# Nanobody mutations against a peptidyl-prolyl cis-trans isomerase

The nanobody covers a mixed surface on its target, a peptidyl-prolyl cis-trans isomerase. Loops and a helix supply lysines and arginines, and beside them lie a hydrophobic patch and a stretch of exposed backbone. Nothing here is measured: the structures and all effects on binding are a model's predictions.

Target: MADEQLPTGWEKRLSRSTGQHYYLNVYTKESQWDVPDKPAEPVSSSGPEQVQCSHLLVKHKDSRRPSSWREENITRTKDEALELVKSYREQIVQGKASFADLASKYSDCSSAKRGGDLGSFKRGAMQKPFEEASFALKVGELSEPVFTDSGVHIILRTV

Starting nanobody: QVQLQESGGGLVQAGGSLRLSCAASGGTISDYVMGWFRQAPGKEREFVAASSWDGGSTYYADSVRGRFTISRDNAKNTVYLEMNSLKPEDTAVYYCAAGLDDVYNGPDPEHYDFWGQGTQVTVSS

In silico complex, binder last:
């Protein structure tokens, strides 16, 4: 009876250790005690615990700190920064340049010396818009432009 | 180049509290991610806490979460680590660190470019 009322993708199971029923997401094999009220998602709702990403940052005059190792006083506008990021993204997508090479040359972040590599991180380690974009990427995926107080980014998830 | 000087360390009994200070000179802390690290004798340096450049995001090692609080006073150009419910395993030299990465406020010491000389915290049983 209860199984016939469950949203798609859930199975009701019995815990051998507690004697209580729980609900299994048949796609991810994750479970919960509460009765689900929407269809099971085919990917984990919590996402990965940790990711590894690289980024390329283009700052603009309205960035919180409009200077970098490339340029002491950054004067380009936010719209100009976005157009630069779009151009770099297009070059990467077309296979004309590697992410690491463009980040090493053109990123306004000090991670440019590492090809844009930020290493591995959990939630809480990055500015919120950057974090949300990073954890939404699949491994190998390149983000759309992402805006933070620091400027305009593209993000590559590597792990 | 920013220079960092820690203070506020000392001897405290288990369960006690201390507040560490990190005064910055030669630079403005609002330009940096600020972090605290610690190193016990014979152990590797470990991450304790970090604060984003504006103080809006903080990140803590699991071993100190809920007991330690990082905070900033930009007017005094100073970062603090409030340590409560101290345990003998918190005994270490505590280091303040600053990094210029505009997005990173996490645990990897390679993102921190400037370091203080450290202050000793000893927690007795």
């Amino acid at each position: 009876m209860a199984d016939e009322q469950l949203p798609t993708g859930w199975e009701k199971r019995l815990s051998r250790s507690t004697g209580q029923h729980y609900y299994l997401n048949v796609y991810t094999k994750e479970s919960q005690w509460d009765v689900p009220d929407k269809p099971a998602e085919p990917v984990s709702s919590s996402g990965p615990e940790q990711v590894q990403c690289s980024h390329l940052l283009v700052k603009h005059k309205d960035s919180r700190r409009p200077s970098s190792w490339r340029e002491e006083n950054i004067t380009r506008t936010k719209d100009e920064a976005l157009e630069l990021v779009k151009s770099y993204r297009e070059q990467i997508v077309q296979g004309k340049a590697s992410f690491a090479d463009l980040a090493s040359k053109y990123s306004d972040c000090s991670s440019a010396k590492r090809g844009g590599d930020l290493g591995s991180f959990k939630r809480g380690a990055m500015q919120k818009p950057f974090e949300e974009a990073s954890f939404a990427l699949k491994v190998g995926e390149l983000s759309e432009p992402v805006f933070t107080d620091s400027g305009v980014h593209i993000i590559l998830r590597t792990v | 180049q920013v220079q960092l000087q820690e203070s506020g360390g000392g001897l405290v009994q288990a369960g006690g509290s201390l507040r560490l200070s990190c005064a910055a000179s030669g630079g403005t802390i609002s330009d940096y991610v600020m972090g605290w690290f610690r190193q016990a004798p014979g152990k590797e340096r470990e991450f304790v806490a970090a604060s984003s450049w504006d103080g809006g995001s903080t990140y803590y090692a699991d071993s100190v979460r809920g007991r330690f609080t990082i905070s900033r006073d930009n007017a005094k150009n100073t970062v603090y680590l409030e340590m409560n419910s101290l345990k003998p395993e918190d005994t270490a030299v505590y280091y303040c660190a600053a990094g210029l990465d505009d997005v990173y406020n996490g645990p990897d010491p390679e993102h921190y470019d400037f370091w203080g000389q450290g202050t000793q915290v000893t927690v007795s049983s």

Residues are numbered sequentially along each chain, without an antibody numbering scheme. At the start, the binder's CDR3 loop makes most of the contacts, with others from CDR1 and CDR2. Mutations are always in the binder, and each variant is compared with its parent, the best design up to that point.

1. With S57T in CDR2 and D108H in CDR3, predicted affinity increases, and this variant becomes the parent. Neither original residue has a steady contact. Binder H108 now hydrogen-bonds to the backbone of target S120, while T57 grazes target G124 and M126. Binder W53 loses its contact with target D149. The histidine's longer reach is a plausible source of the gain, but the mutations are not tested separately.

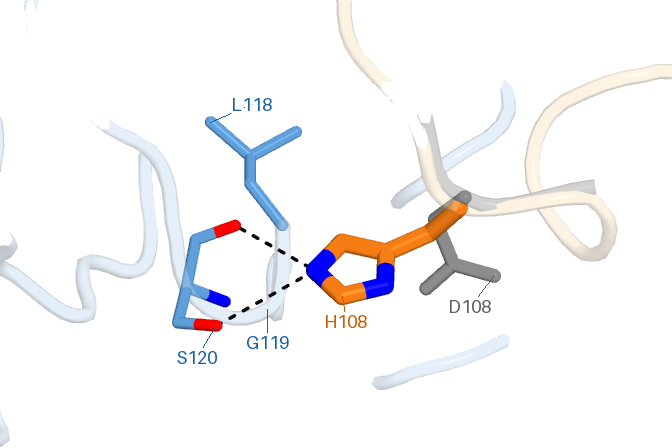
D108H near target L118, G119 and S120, with the old side chain gray, the new one orange and target residues blue. Only one of the repeated predictions is pictured each time, with dashes for its possible hydrogen bonds; only those that persist from model to model count as bonds in the text.

2. Pairing L100V with D102S, both in CDR3, decreases predicted affinity. In the parent, binder D102 rests against target L57 and forms salt bridges with target K59, R64 and R65. Serine is short and uncharged, and only brushes target C109, Q127 and S150. Position 100 also trades a backbone hydrogen bond to target R65 for packing against it. Losing the acid probably matters most, though valine may contribute.

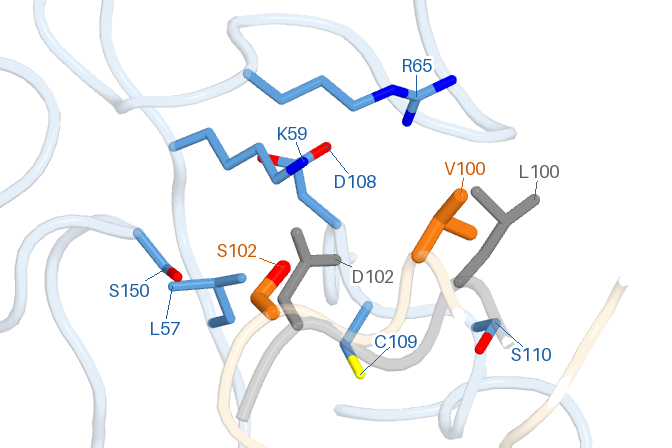
D102S and L100V, with target L57, K59, R65, C109 and S150.

3. G99L, Y104G and P109E together in CDR3 increase predicted affinity, and all are carried forward. Binder positions 99 and 109 have no steady contact before or after. Y104 lies against target L118 and M126, whereas glycine only skims A125 and M126. Nearby, binder H111 gains packing on target R114 but loses its hydrogen bond to the L118 backbone. The contacts offer no clear explanation, although changing glycines and prolines could alter the loop's preferred shape.

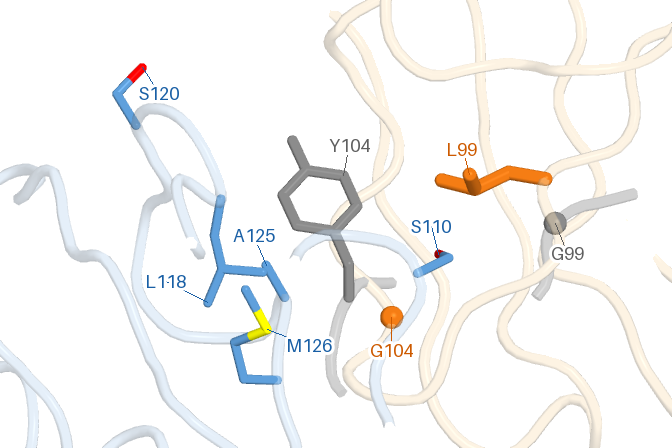
Y104G and G99L, with target S110, L118, S120, A125 and M126.

4. Predicted affinity decreases with N105W in CDR3. The parent's asparagine hydrogen-bonds to the backbone of target L118 and leans on M126. Tryptophan instead contacts target A125, through packing and a hydrogen bond to its backbone. A small amide may fit this exposed backbone more easily than a bulky ring.

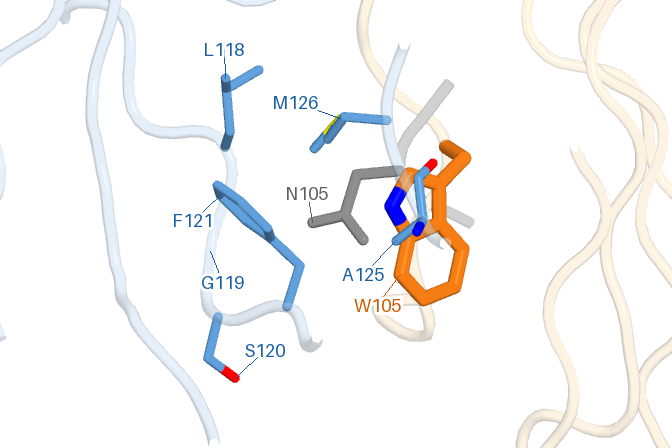
N105W among target L118, F121, A125 and M126.

5. D102E leaves predicted affinity essentially unchanged, so the parent keeps aspartate. Glutamate preserves the salt bridges to target K59, R64 and R65, and adds contact with C109 and a backbone hydrogen bond to Q127. Set beside variant 2, this suggests that negative charge matters more here than exact side-chain length.

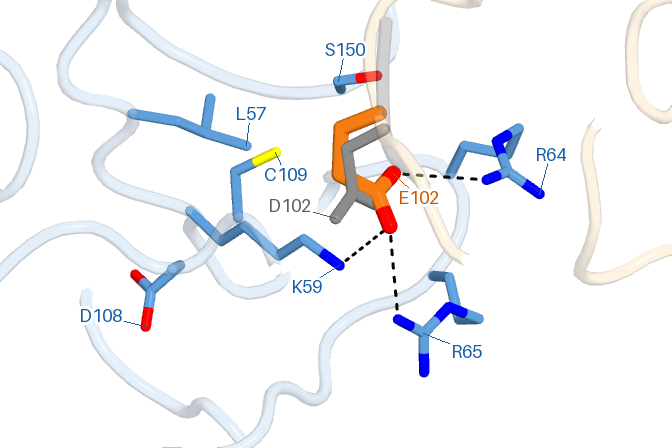
D102E beside target K59, R64, R65 and C109.

6. The CDR3 mutation D113T decreases predicted affinity. Binder D113 forms a salt bridge with target K113, which threonine replaces with a neutral hydrogen bond. Binder Y59 also loses contact with target K122. The likely lesson is that a hydroxyl cannot fully stand in for an acid opposite this lysine.

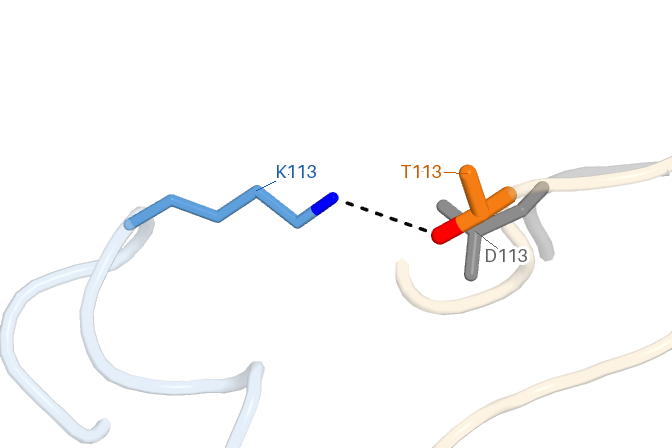
D113T and target K113.

7. For D31T in CDR1, predicted affinity decreases. Both aspartate and threonine sit against target R65, so the contacts do not explain the difference. An acid near the target's arginines may be electrostatically favorable even without a salt bridge.

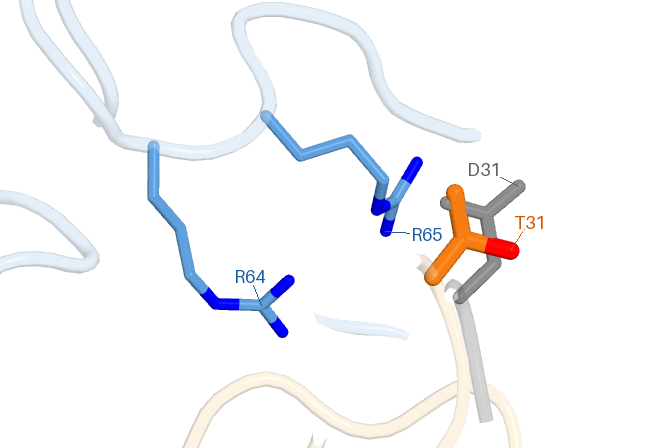
D31T next to target R64 and R65.

8. Combining the reversion L99G with H111Y in CDR3 decreases predicted affinity. Binder position 99 still has no steady contact. H111 hydrogen-bonds to target R114 and packs against R114 and L118, while tyrosine exchanges the R114 contacts for M126 and a hydrogen bond to the L118 backbone. The salt bridge from binder D113 to target K113 also disappears. Either the larger ring or a loop loosened by glycine could be responsible.

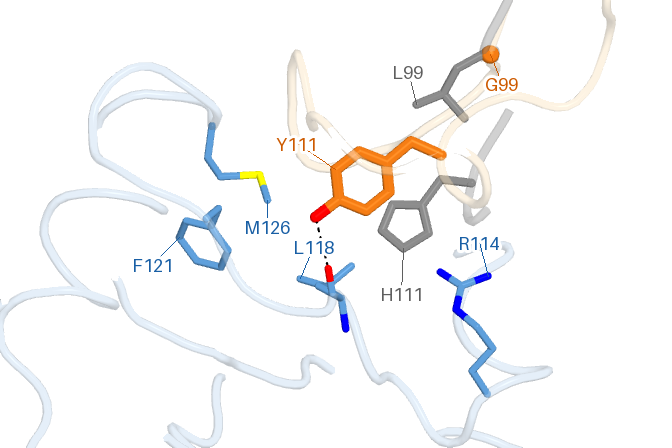
H111Y and L99G, with the old binder laid onto the new pose, near target R114, L118, F121 and M126.

9. With V103G and D113N in CDR3, predicted affinity decreases sharply. The model cannot place this variant reliably, so its contacts are unknown. In the parent, binder V103 nestles against target L118, M126 and F130, and D113 pairs with target K113. Removing a hydrophobic side chain and a charge together plausibly undermines both sites, though their shares cannot be separated.

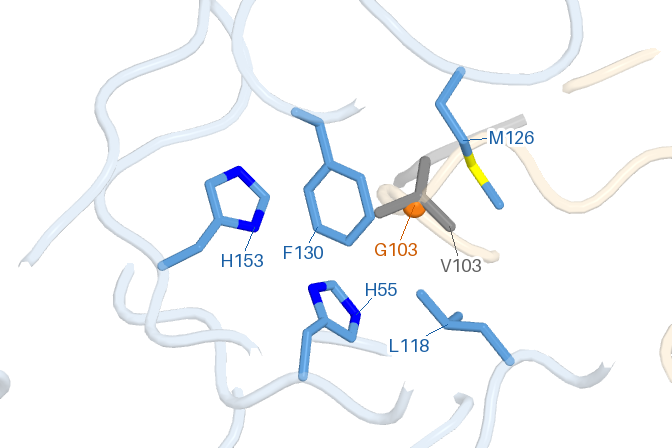
V103G at target H55, L118, M126, F130 and H153.

10. V103N on its own decreases predicted affinity. Asparagine still touches target F130 and now meets H55 and H153, but loses valine's contacts with L118 and M126. Polar contacts gained elsewhere, including a salt bridge from binder D101 to target R114, do not compensate. An amide is costly to take out of water, so this result and variant 9 both fit a pocket that prefers a nonpolar side chain.

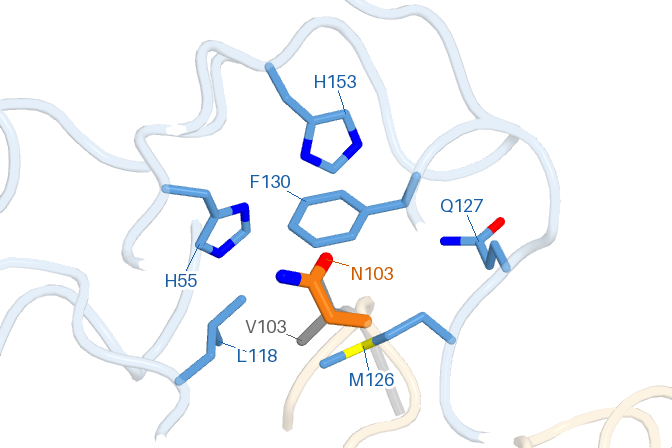
V103N among target H55, L118, M126, F130 and H153.

11. Predicted affinity decreases when H108Q and E110R are combined in CDR3. Glutamine keeps the hydrogen bond to the backbone of target S120 but lacks histidine's packing against G119 and S120. Binder E110 has no steady contact, while arginine gains a salt bridge with target D117 and comes close to the like-charged R114. Binder Y59 and D62 also lose target K122. Repulsion and poorer packing may together outweigh the new ion pair.

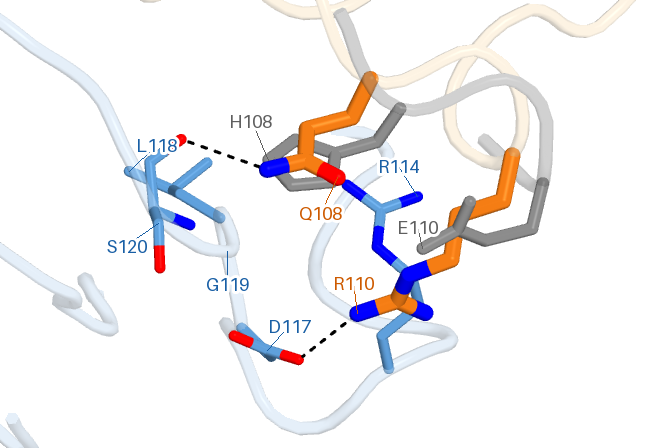
H108Q and E110R, with target R114, D117, G119 and S120.

12. T57L in CDR2 with D102K in CDR3 brings a large decrease in predicted affinity. No dependable binding pose emerges. In the parent, binder T57 only lightly touches target G124, A125 and M126, whereas D102 pairs with target K59, R64 and R65. Putting a positive charge into that basic cluster is the likelier cause, consistent with variants 2 and 5, but leucine's effect is not isolated.

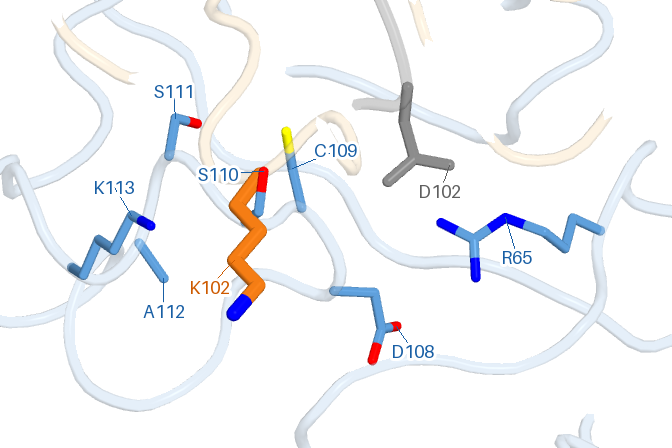
D102K, with the variant laid onto the earlier design's pose, near target R65, D108, C109 and K113.

13. Y59S in CDR2 increases predicted affinity and gives a new parent. The tyrosine lies against target K122 and A125, while serine makes no steady contact. The contacts alone do not explain this gain. Perhaps the ring crowds the target's loop, in which case touching it need not be favorable.

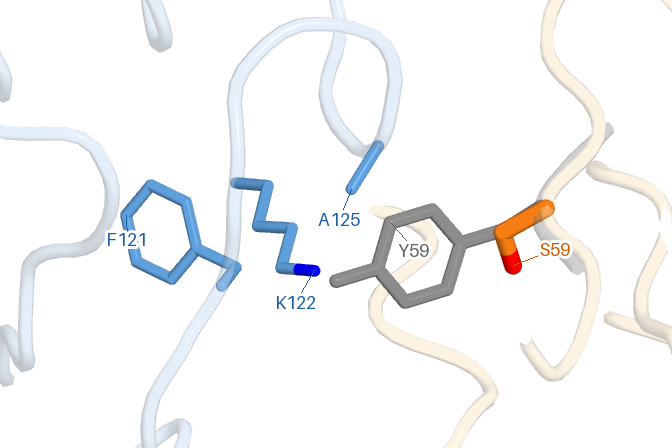
Y59S near target F121, K122 and A125.

14. With V33A in CDR1, predicted affinity increases greatly, and the mutation is kept. Neither valine nor alanine has a steady target contact, but other residues shift. Binder V103 gains a backbone-to-backbone hydrogen bond with target Q127, and N105 gains hydrogen bonds to the backbone of target A125. Some contacts go, including those of binder W53 with target Q127 and binder D102 with target R64. The smaller side chain may act indirectly, letting CDR3 settle against the target's backbone.

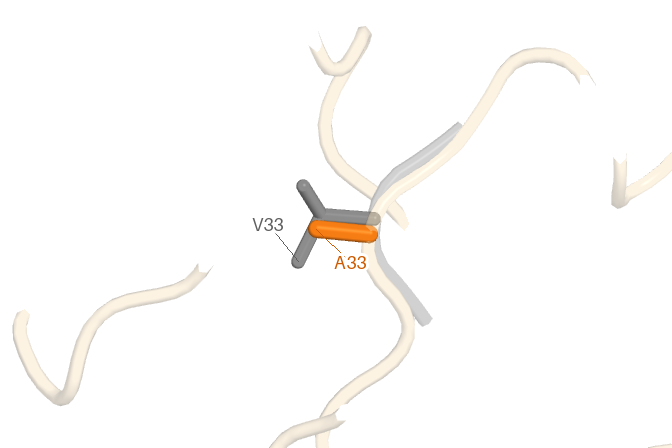
V33A, with no target residue close enough to be drawn.

15. The CDR2 mutation W53V causes a large decrease in predicted affinity, so the parent stands. Both residues touch target R64, but valine lacks the broad aromatic face that can lie along an arginine. Despite some new contacts elsewhere, binder T57 loses its hydrogen bond to the backbone of target A125, and D101 loses its backbone hydrogen bond to target R64. Tryptophan may therefore both cover the arginine and help position the surrounding loops.

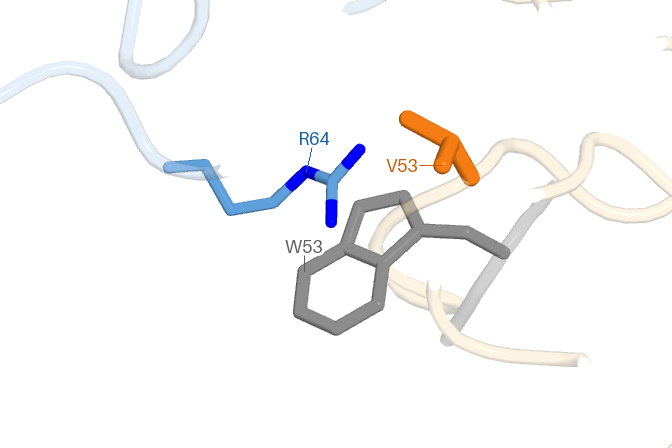
W53V against target R64.

The best design is variant 14, which carries V33A, S57T, Y59S, G99L, Y104G, D108H and P109E. Its predicted affinity is far higher than that of the start, and its interface is modelled with confidence.

Final nanobody: QVQLQESGGGLVQAGGSLRLSCAASGGTISDYAMGWFRQAPGKEREFVAASSWDGGTTSYADSVRGRFTISRDNAKNTVYLEMNSLKPEDTAVYYCAALLDDVGNGPHEEHYDFWGQGTQVTVSS

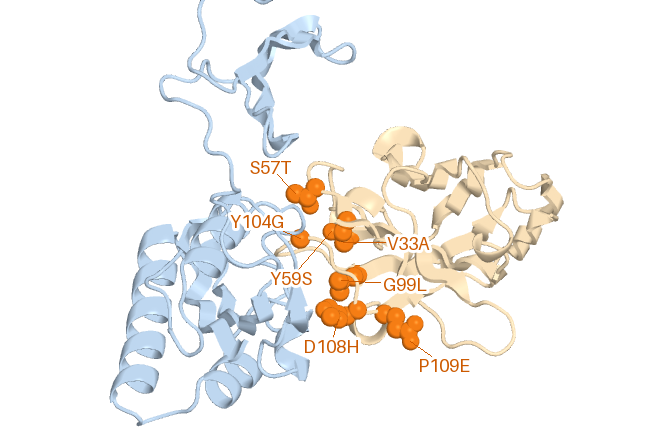
The whole final complex, with the target pale blue, the binder pale orange and the side chains that differ from the start as orange spheres.

The predictions favor a binder that meets the target's basic residues with acids: aspartate or glutamate at binder position 102 for target K59 and R65, aspartate at 113 for target K113, and aspartate at 31 near target R65. They also favor nonpolar valine at binder position 103, in the pocket of target H55, L118, M126 and F130, and tryptophan at 53 against target R64.

Along the target's exposed backbone, they favor modest polar side chains: binder N105 and T57 at target A125, and binder H108 at target S120. Binder H111 suits target R114 and L118, although the evidence for T57, H108 and H111 comes from combined mutations. Small residues are preferred at binder positions 33 and 59, even without direct contact.

The changes to avoid, on these predictions, are removing the acids at 31, 102 or 113, placing positive charge near the target's basic residues, making 103 polar or emptying its pocket, shrinking 53, and putting a bulky ring at 105.